# Fitting a minibinder to a CheW-like domain

Much of this site is nonpolar, and many of its hydrogen-bonding groups belong to the backbone. A binder has to cover an uneven surface of strands, proline-rich loop and short helix while satisfying the polar atoms it buries. The target is a CheW-like domain-containing protein from unclassified Desulfobacteraceae, and the sequence may represent just one domain.

Target sequence: MKVIIFPASTQTVFGEKIYFVFSVRQVEDIIREIPVSPVPFSPRYLKGIVRWRDCIIPVISMEECLGFDMLNVENANRLLTVRGGDGKKERAMIKTGSGLRMLSLPIPCTPAASSEWIPEKHLVSGVYEWEEGFLICVRIDDILSGTYSQ

Starting binder: MTKEERDELIEYYVKKIKKYGFESFKPAFLLLIKSNFKTLEDRIEFARRVFEKAGIDEDIEKYLQ

Structure prediction before any mutation:
């Protein structure tokens, strides 16, 4: 089984690198960033909408969705189209930069001792310590449906 | 969200739907509506107004389940 890993545009408060992880089966496209139409009065994480393959797709910042402060937004030059689990129709594009990698499972990592440093930890299904930093697995179905857990 | 902000957002979606067609919005509909509105009641009210102004004759509950 393969995953796509990309670096977050932020770090922990101790300067540790953060990466997001998605199953390759949930990634439908990787494109250069195209112009994004802002949606008025939306949350900061909702950067706007774009047209992709005759669909309107929301563009989100995963970092801002999880409540992180952005350190280096100017380096985001890719859009990653993700879909939900089996039978789900929802789609979103995630802003990302260079440094996307495809890796085969298992990855040598251990569950992190704490995820309390993630502001919106209820949107996270797992956090792992890896030799290059932290790996974050997000609850993508909750994010795509616009659900904030209670 | 103020009434004025909500009315402006309604007009934004109506304009985009008229430009691109409603079928193109279906993959994003839940995330877009839920990003600004937390209760089902508020989501239905917002969607109703968008559908009325855009001339969409679709079952609102179909898209908010």
């Amino acid at each position: 089984m393969k995953v796509i890993i990309f670096p977050a545009s932020t770090q922990t408060v101790f300067g540790e690198k953060i990466y997001f992880v998605f199953s390759v089966r949930q990634v439908e496209d990787i494109i250069r960033e195209i112009p994004v139409s802002p949606v008025p009065f939306s949350p900061r994480y909702l950067k706007g909408i774009v047209r992709w393959r005759d669909c309107i797709i929301p563009v989100i910042s995963m970092e801002e969705c999880l409540g992180f402060d952005m350190l280096n937004v100017e380096n985001a030059n890719r859009l990653l189209t993700v879909r939900g689990g089996d039978g789900k129709k929802e789609r979103a594009m995630i802003k990302t930069g260079s440094g996307l990698r495809m890796l085969s499972l298992p990855i040598p990592c251990t569950p992190a001792a704490s995820s309390e440093w993630i502001p919106e930890k209820h949107l996270v299904s797992g956090v792992y310590e890896w030799e290059e930093g932290f790996l974050i697995c997000v609850r993508i179905d909750d994010i795509l449906s616009g659900t904030y857990s209670q | 969200m103020t009434k004025e902000e909500r009315d402006e957002l309604i007009e934004y979606y109506v304009k985009k739907i008229k430009k691109y067609g409603f079928e193109s919005f279906k993959p994003a509909f839940l995330l877009l509506i839920k990003s600004n509105f937390k209760t089902l009641e508020d989501r239905i009210e917002f969607a109703r107004r968008v559908f009325e102004k855009a001339g969409i004759d679709e079952d609102i509950e179909k898209y908010l389940q």

The binder has 65 residues. Its first helix lies against the target's loop around Pro40 and Phe41, while its second runs from the strand at Ile56 toward the helix at Leu144. All structures and effects on binding here are computed from a model of the interface, not measured. Each variant is built on, and compared with, the current lead.

## 1. L31I

L31I leaves predicted affinity about the same. In the binder's second helix, Leu31 rests against the target's Pro58 and Leu144, and isoleucine keeps both partners. Moving the branch point adds no nonpolar bulk, which may explain the tie. The starting design remains the current lead.

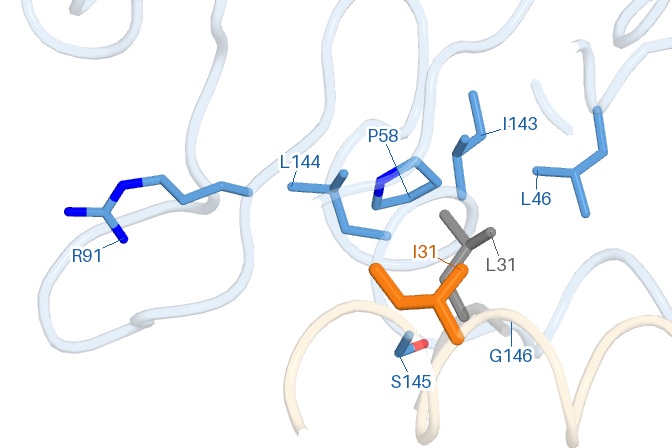
L31I near the target's Pro58 and Leu144, with the old side chain gray, the new one orange and target residues blue. These views use one predicted model apiece and draw its polar contacts as dashes; the text counts only contacts that most of the models share.

## 2. M1H and Y20W

Together, M1H and Y20W are expected to reduce affinity. The binder's terminal Met1 only grazes the target's Phe41, and histidine finds no lasting partner. In the first helix, Trp20 meets the target's Arg51 and Ile56 just as Tyr20 does. Binder Pro27 loses target Cys55, although hydrogen bonds appear at target Ser37. These mixed changes do not identify the cause, and the pair is dropped.

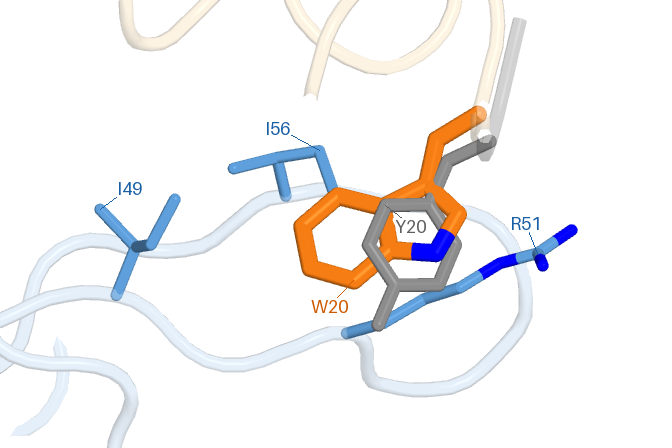
Y20W beside the target's Ile49, Arg51 and Ile56.

## 3. L31F

With L31F, predicted affinity increases. Phenylalanine keeps leucine's contacts with the target's Pro58 and Leu144 and also reaches Tyr45, Leu46 and Ile60. The broad ring appears to fill a hydrophobic pocket that leucine and isoleucine only partly occupy. Nearby, binder Ser35 gains a hydrogen bond to target Tyr45. This variant becomes the current lead.

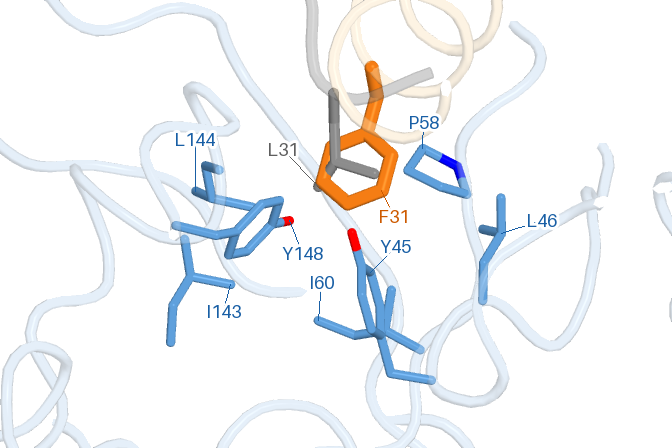
L31F among the target's Tyr45, Leu46, Pro58, Ile60 and Leu144.

## 4. Y12S and F31V

Predicted affinity decreases sharply when Y12S is combined with F31V. In the binder's first helix, Ser12 keeps the target's Pro40 but loses Val39, which tyrosine covers. Val31 retains target Pro58 and Leu144 and touches Glu90, but gives up Tyr45, Leu46 and Ile60. Shrinking both aromatic residues plausibly leaves nonpolar surface uncovered, though their shares of the loss cannot be separated. Neither swap is kept.

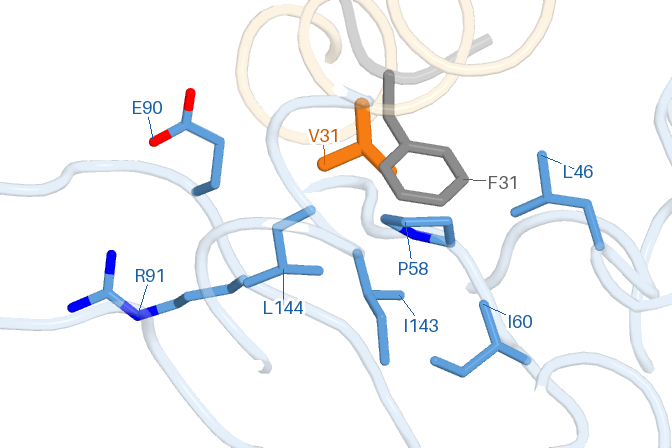
F31V with the target's Leu46, Pro58, Ile60, Glu90 and Leu144.

## 5. Y20W

On its own, Y20W is expected to reduce affinity. The indole still meets the target's Ile56 but trades Arg51 for Ile49, while binder Lys16 loses its own contact with Ile49. The larger ring may displace a neighbor without improving the fit. This suggests that tryptophan also contributes to the decline in variant 2. Tyr20 stays.

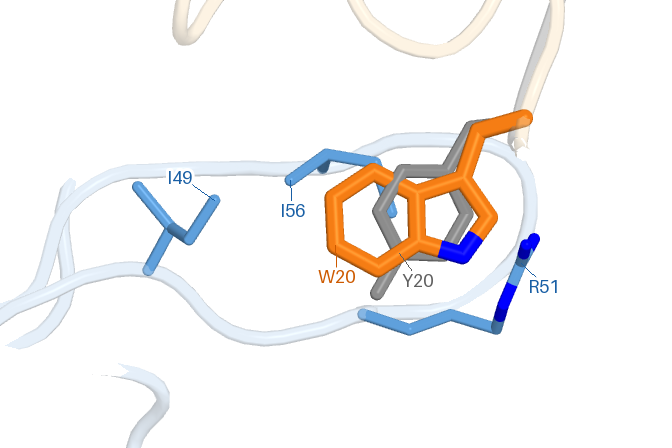
Y20W alongside the target's Ile49, Arg51 and Ile56.

## 6. R43Q

R43Q makes no appreciable difference to predicted affinity. Arg43, in the binder's third helix, only brushes the target's Gly146, and glutamine has no persistent contact. The positive charge seems to contribute little in this design. The current lead keeps arginine.

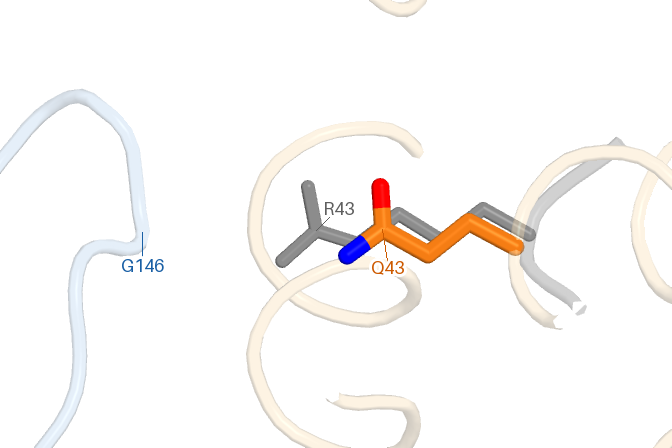
R43Q near the target's Gly146.

## 7. A28V

A28V brings a large decrease in predicted affinity. Ala28, in the binder's second helix, sits against the target's Ile56 and Ile57 and forms a backbone-to-backbone hydrogen bond with Ile56. Valine adds a contact with target Pro58 but loses that bond. Binder Phe31 also loses target Tyr45 and Leu46, and binder Pro27 leaves target Cys55. Even a little extra bulk seems to push the helix off the strand, so alanine is retained.

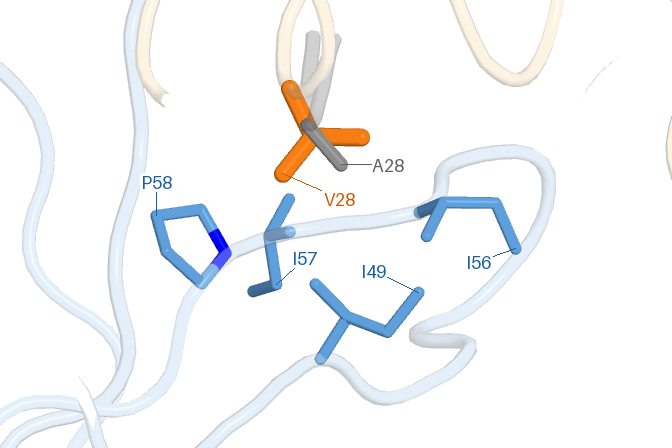
A28V against the target's Ile49, Ile56, Ile57 and Pro58.

## 8. Y20F

Predicted affinity holds steady with Y20F. Without the hydroxyl, the binder's ring stays against the target's Ile56 but no longer touches Arg51. The hydroxyl and the arginine contact thus look dispensable, and given the tryptophan results, ring size probably matters more. The current lead is unchanged.

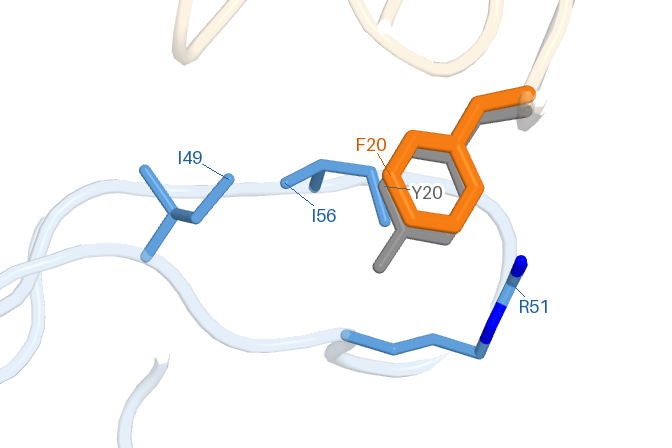
Y20F next to the target's Ile49, Arg51 and Ile56.

## 9. S35W

S35W is expected to reduce affinity greatly. Late in the binder's second helix, Ser35 touches the target's Pro43 and hydrogen-bonds to Tyr45. Tryptophan instead spreads across target Tyr45, Ile143, Gly146 and Tyr148, bonding to the Ile143 backbone. Meanwhile, binder Leu9 loses target Pro40 and binder Leu32 loses target Ile49. The indole may gain its local contacts by shifting the binder out of position elsewhere. The swap is discarded.

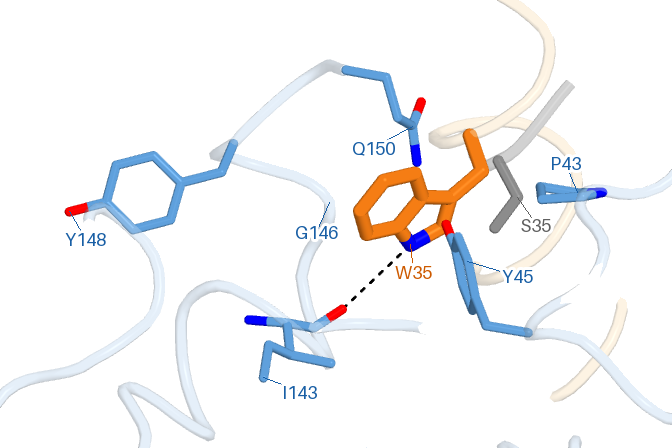
S35W amid the target's Pro43, Tyr45, Ile143, Gly146 and Tyr148.

## 10. S24W and P27W

Pairing S24W with P27W causes a steep decrease in predicted affinity. Early in the binder's second helix, Ser24 hydrogen-bonds to the backbones of the target's Asp54 and Ile56. Trp24 keeps the Ile56 bond and lies against Arg51, Asp54 and Cys55, but loses the bond to Asp54. Trp27 abandons proline's partner, target Cys55, for Lys89 and Glu90.

Binder Ala28 also loses its backbone bond to target Ile56. The rings probably crowd the close approach to this strand, but neither can be blamed individually. Both are left out.

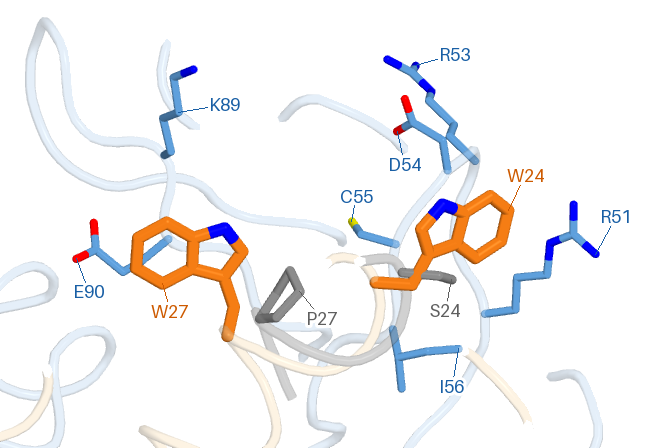
S24W and P27W with the target's Arg51, Asp54, Cys55, Ile56, Lys89 and Glu90.

## 11. K16I

K16I has essentially no effect on predicted affinity. In the binder's first helix, both lysine and isoleucine touch the target's Ile49. Lysine's hydrocarbon stem may already supply what this contact needs. Binder Tyr12 picks up a hydrogen bond to the target's Pro38 backbone without evident benefit, and Lys16 remains.

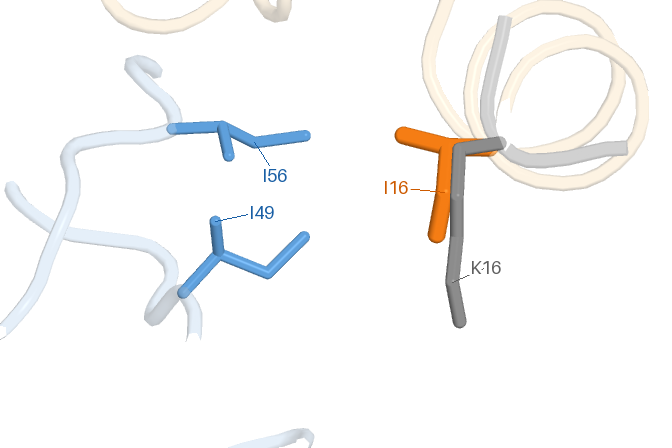
K16I near the target's Ile49 and Ile56.

## 12. P27I and S35K

For P27I with S35K, predicted affinity decreases. Binder Ile27 keeps proline's contact with the target's Cys55 and adds Ile57. Binder Lys35 hydrogen-bonds to target Tyr45, as serine does, but loses Pro43. Binder Phe31 also separates from target Tyr45, and binder Leu32 from target Ile49. A long side chain at 35 may disturb the nearby fit, as tryptophan seems to, although removing a proline that suits the start of a helix could matter too. The pair is not adopted.

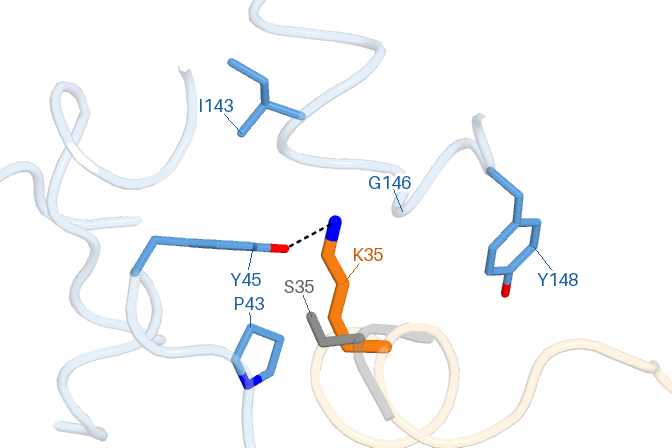
S35K beside the target's Pro43, Tyr45 and Ile143.

## 13. A28Y

A28Y is expected to reduce affinity substantially. Tyrosine extends beyond the target's Ile56 and Ile57 to Pro58, Glu90 and Arg91, bonding to the Arg91 backbone. Yet the losses match those with valine: the backbone bond to target Ile56 disappears, binder Pro27 leaves target Cys55, and binder Phe31 loses target Tyr45 and Leu46. The same pattern from such different shapes points to a lack of room. Ala28 stays.

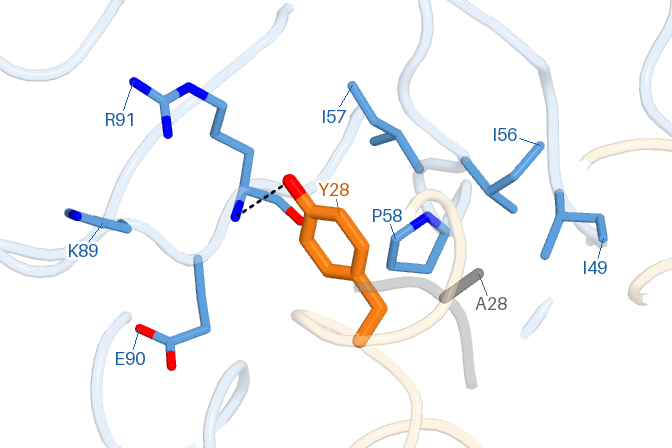
A28Y with the target's Ile56, Ile57, Pro58, Glu90 and Arg91.

## 14. N36Q

N36Q is expected to enhance affinity. At the end of the binder's second helix, Asn36 hydrogen-bonds to the backbone of the target's Phe41. Glutamine, longer by a methylene, bonds instead to the Pro40 backbone and to Ser42. Binder Met1 and Leu9 also settle against target Phe41, although binder Ser35 loses its bond to target Tyr45. The added reach seems to suit this loop, and the variant takes over as the current lead.

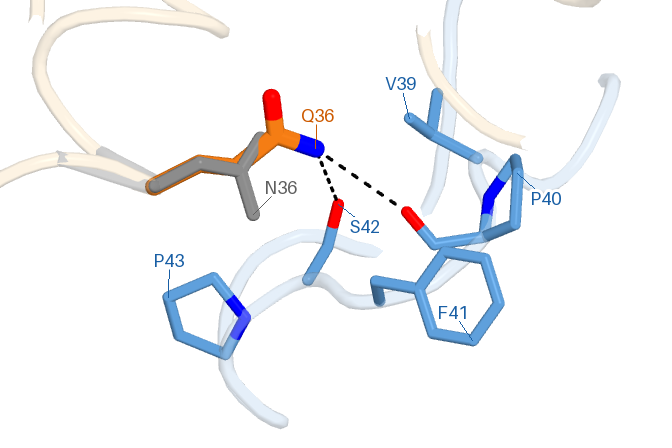
N36Q along the target's loop from Val39 to Pro43.

## 15. K19E

Predicted affinity is largely unmoved by K19E. Neither lysine nor glutamate at this position in the binder's first helix makes sustained contact with the target, which probably explains why reversing the charge is tolerated. The swap is not carried forward.

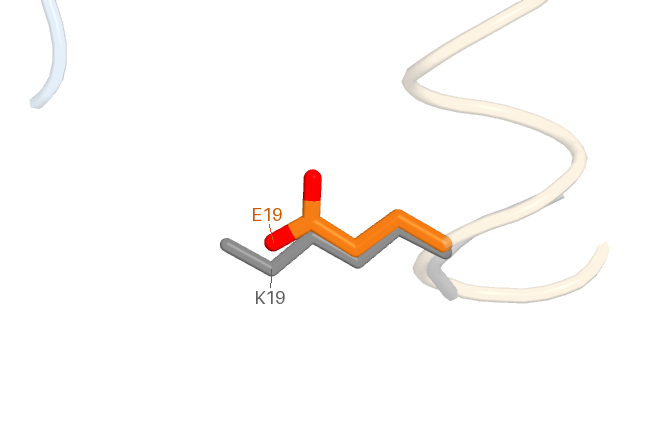
K19E, with no target residue close enough to be drawn.

## 16. L32G and K34R

When L32G and K34R are made together, predicted affinity increases. Both lie in the binder's second helix. Leu32 contacts the target's Val39, Leu46 and Ile49, whereas glycine only skims Leu46. Arg34 preserves lysine's hydrogen bond to the target's Ser145 backbone and its contact with Gly146, and also lies against Ser145 itself.

Binder Ala28 now reaches target Ile49, and binder Ser35 rests against target Tyr45. Glycine usually destabilizes a helix, but here the lost bulk may allow a closer fit, or arginine may outweigh a cost at 32. Neither swap is tested alone, and both enter the current lead.

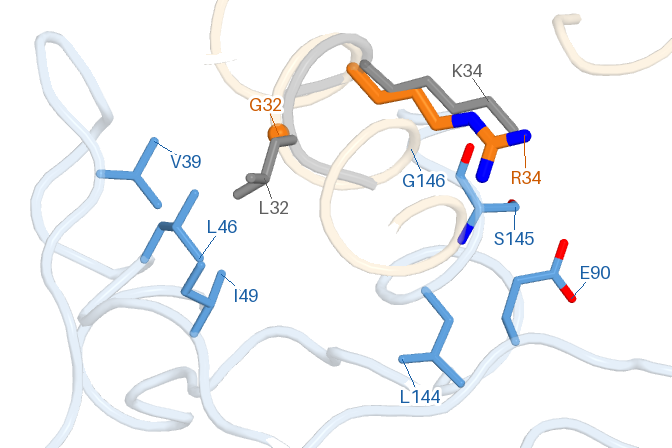
L32G and K34R with the target's Val39, Leu46, Ile49, Ser145 and Gly146.

## What this target wants

The best design carries L31F, L32G, K34R and N36Q. Its predicted affinity is much higher than that of the starting binder, and its interface is modelled with confidence.

Final binder: MTKEERDELIEYYVKKIKKYGFESFKPAFLFGIRSQFKTLEDRIEFARRVFEKAGIDEDIEKYLQ

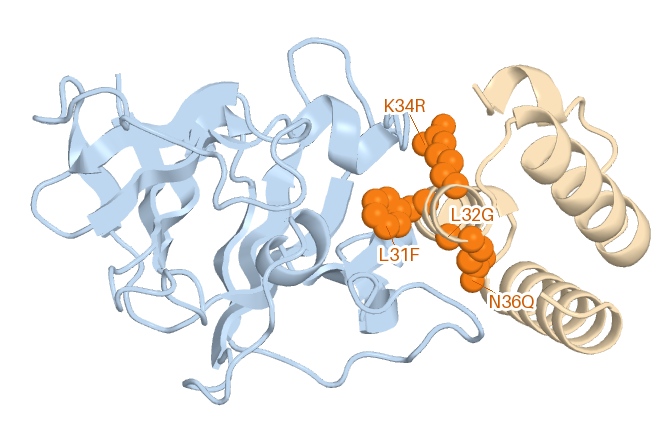
The final complex, with the target pale blue, the binder pale orange and side chains that differ from the start as orange spheres.

The predictions favor a second helix held close to the target. Phenylalanine at binder position 31 fills the pocket formed by the target's Tyr45, Leu46, Pro58, Ile60 and Leu144. Small Ala28 and Ser24 allow backbone hydrogen bonds to target Ile56, with binder Pro27 alongside. Serine is the preferred residue among those tried at binder position 35.

At the edges, the predictions favor polar side chains that can reach the target's backbone: binder Gln36 to Pro40, and binder Arg34 to Ser145. Arg34 and Gly32 are supported only as a pair. In the first helix, binder Leu9 and Tyr12 cover the target's loop from Val39 to Phe41, and tyrosine or phenylalanine at 20 covers target Ile56. Binder positions 16, 19 and 43 tolerate the swaps tried.

The predictions argue against enlarging binder Ala28, placing tryptophan at 20 or 35, enlarging 24 and 27 together or 27 and 35 together, and shrinking 12 and 31 together. Added bulk is favored where a pocket can receive it, and tends to be disfavored where it costs backbone hydrogen bonds or loosens the fit of neighboring residues.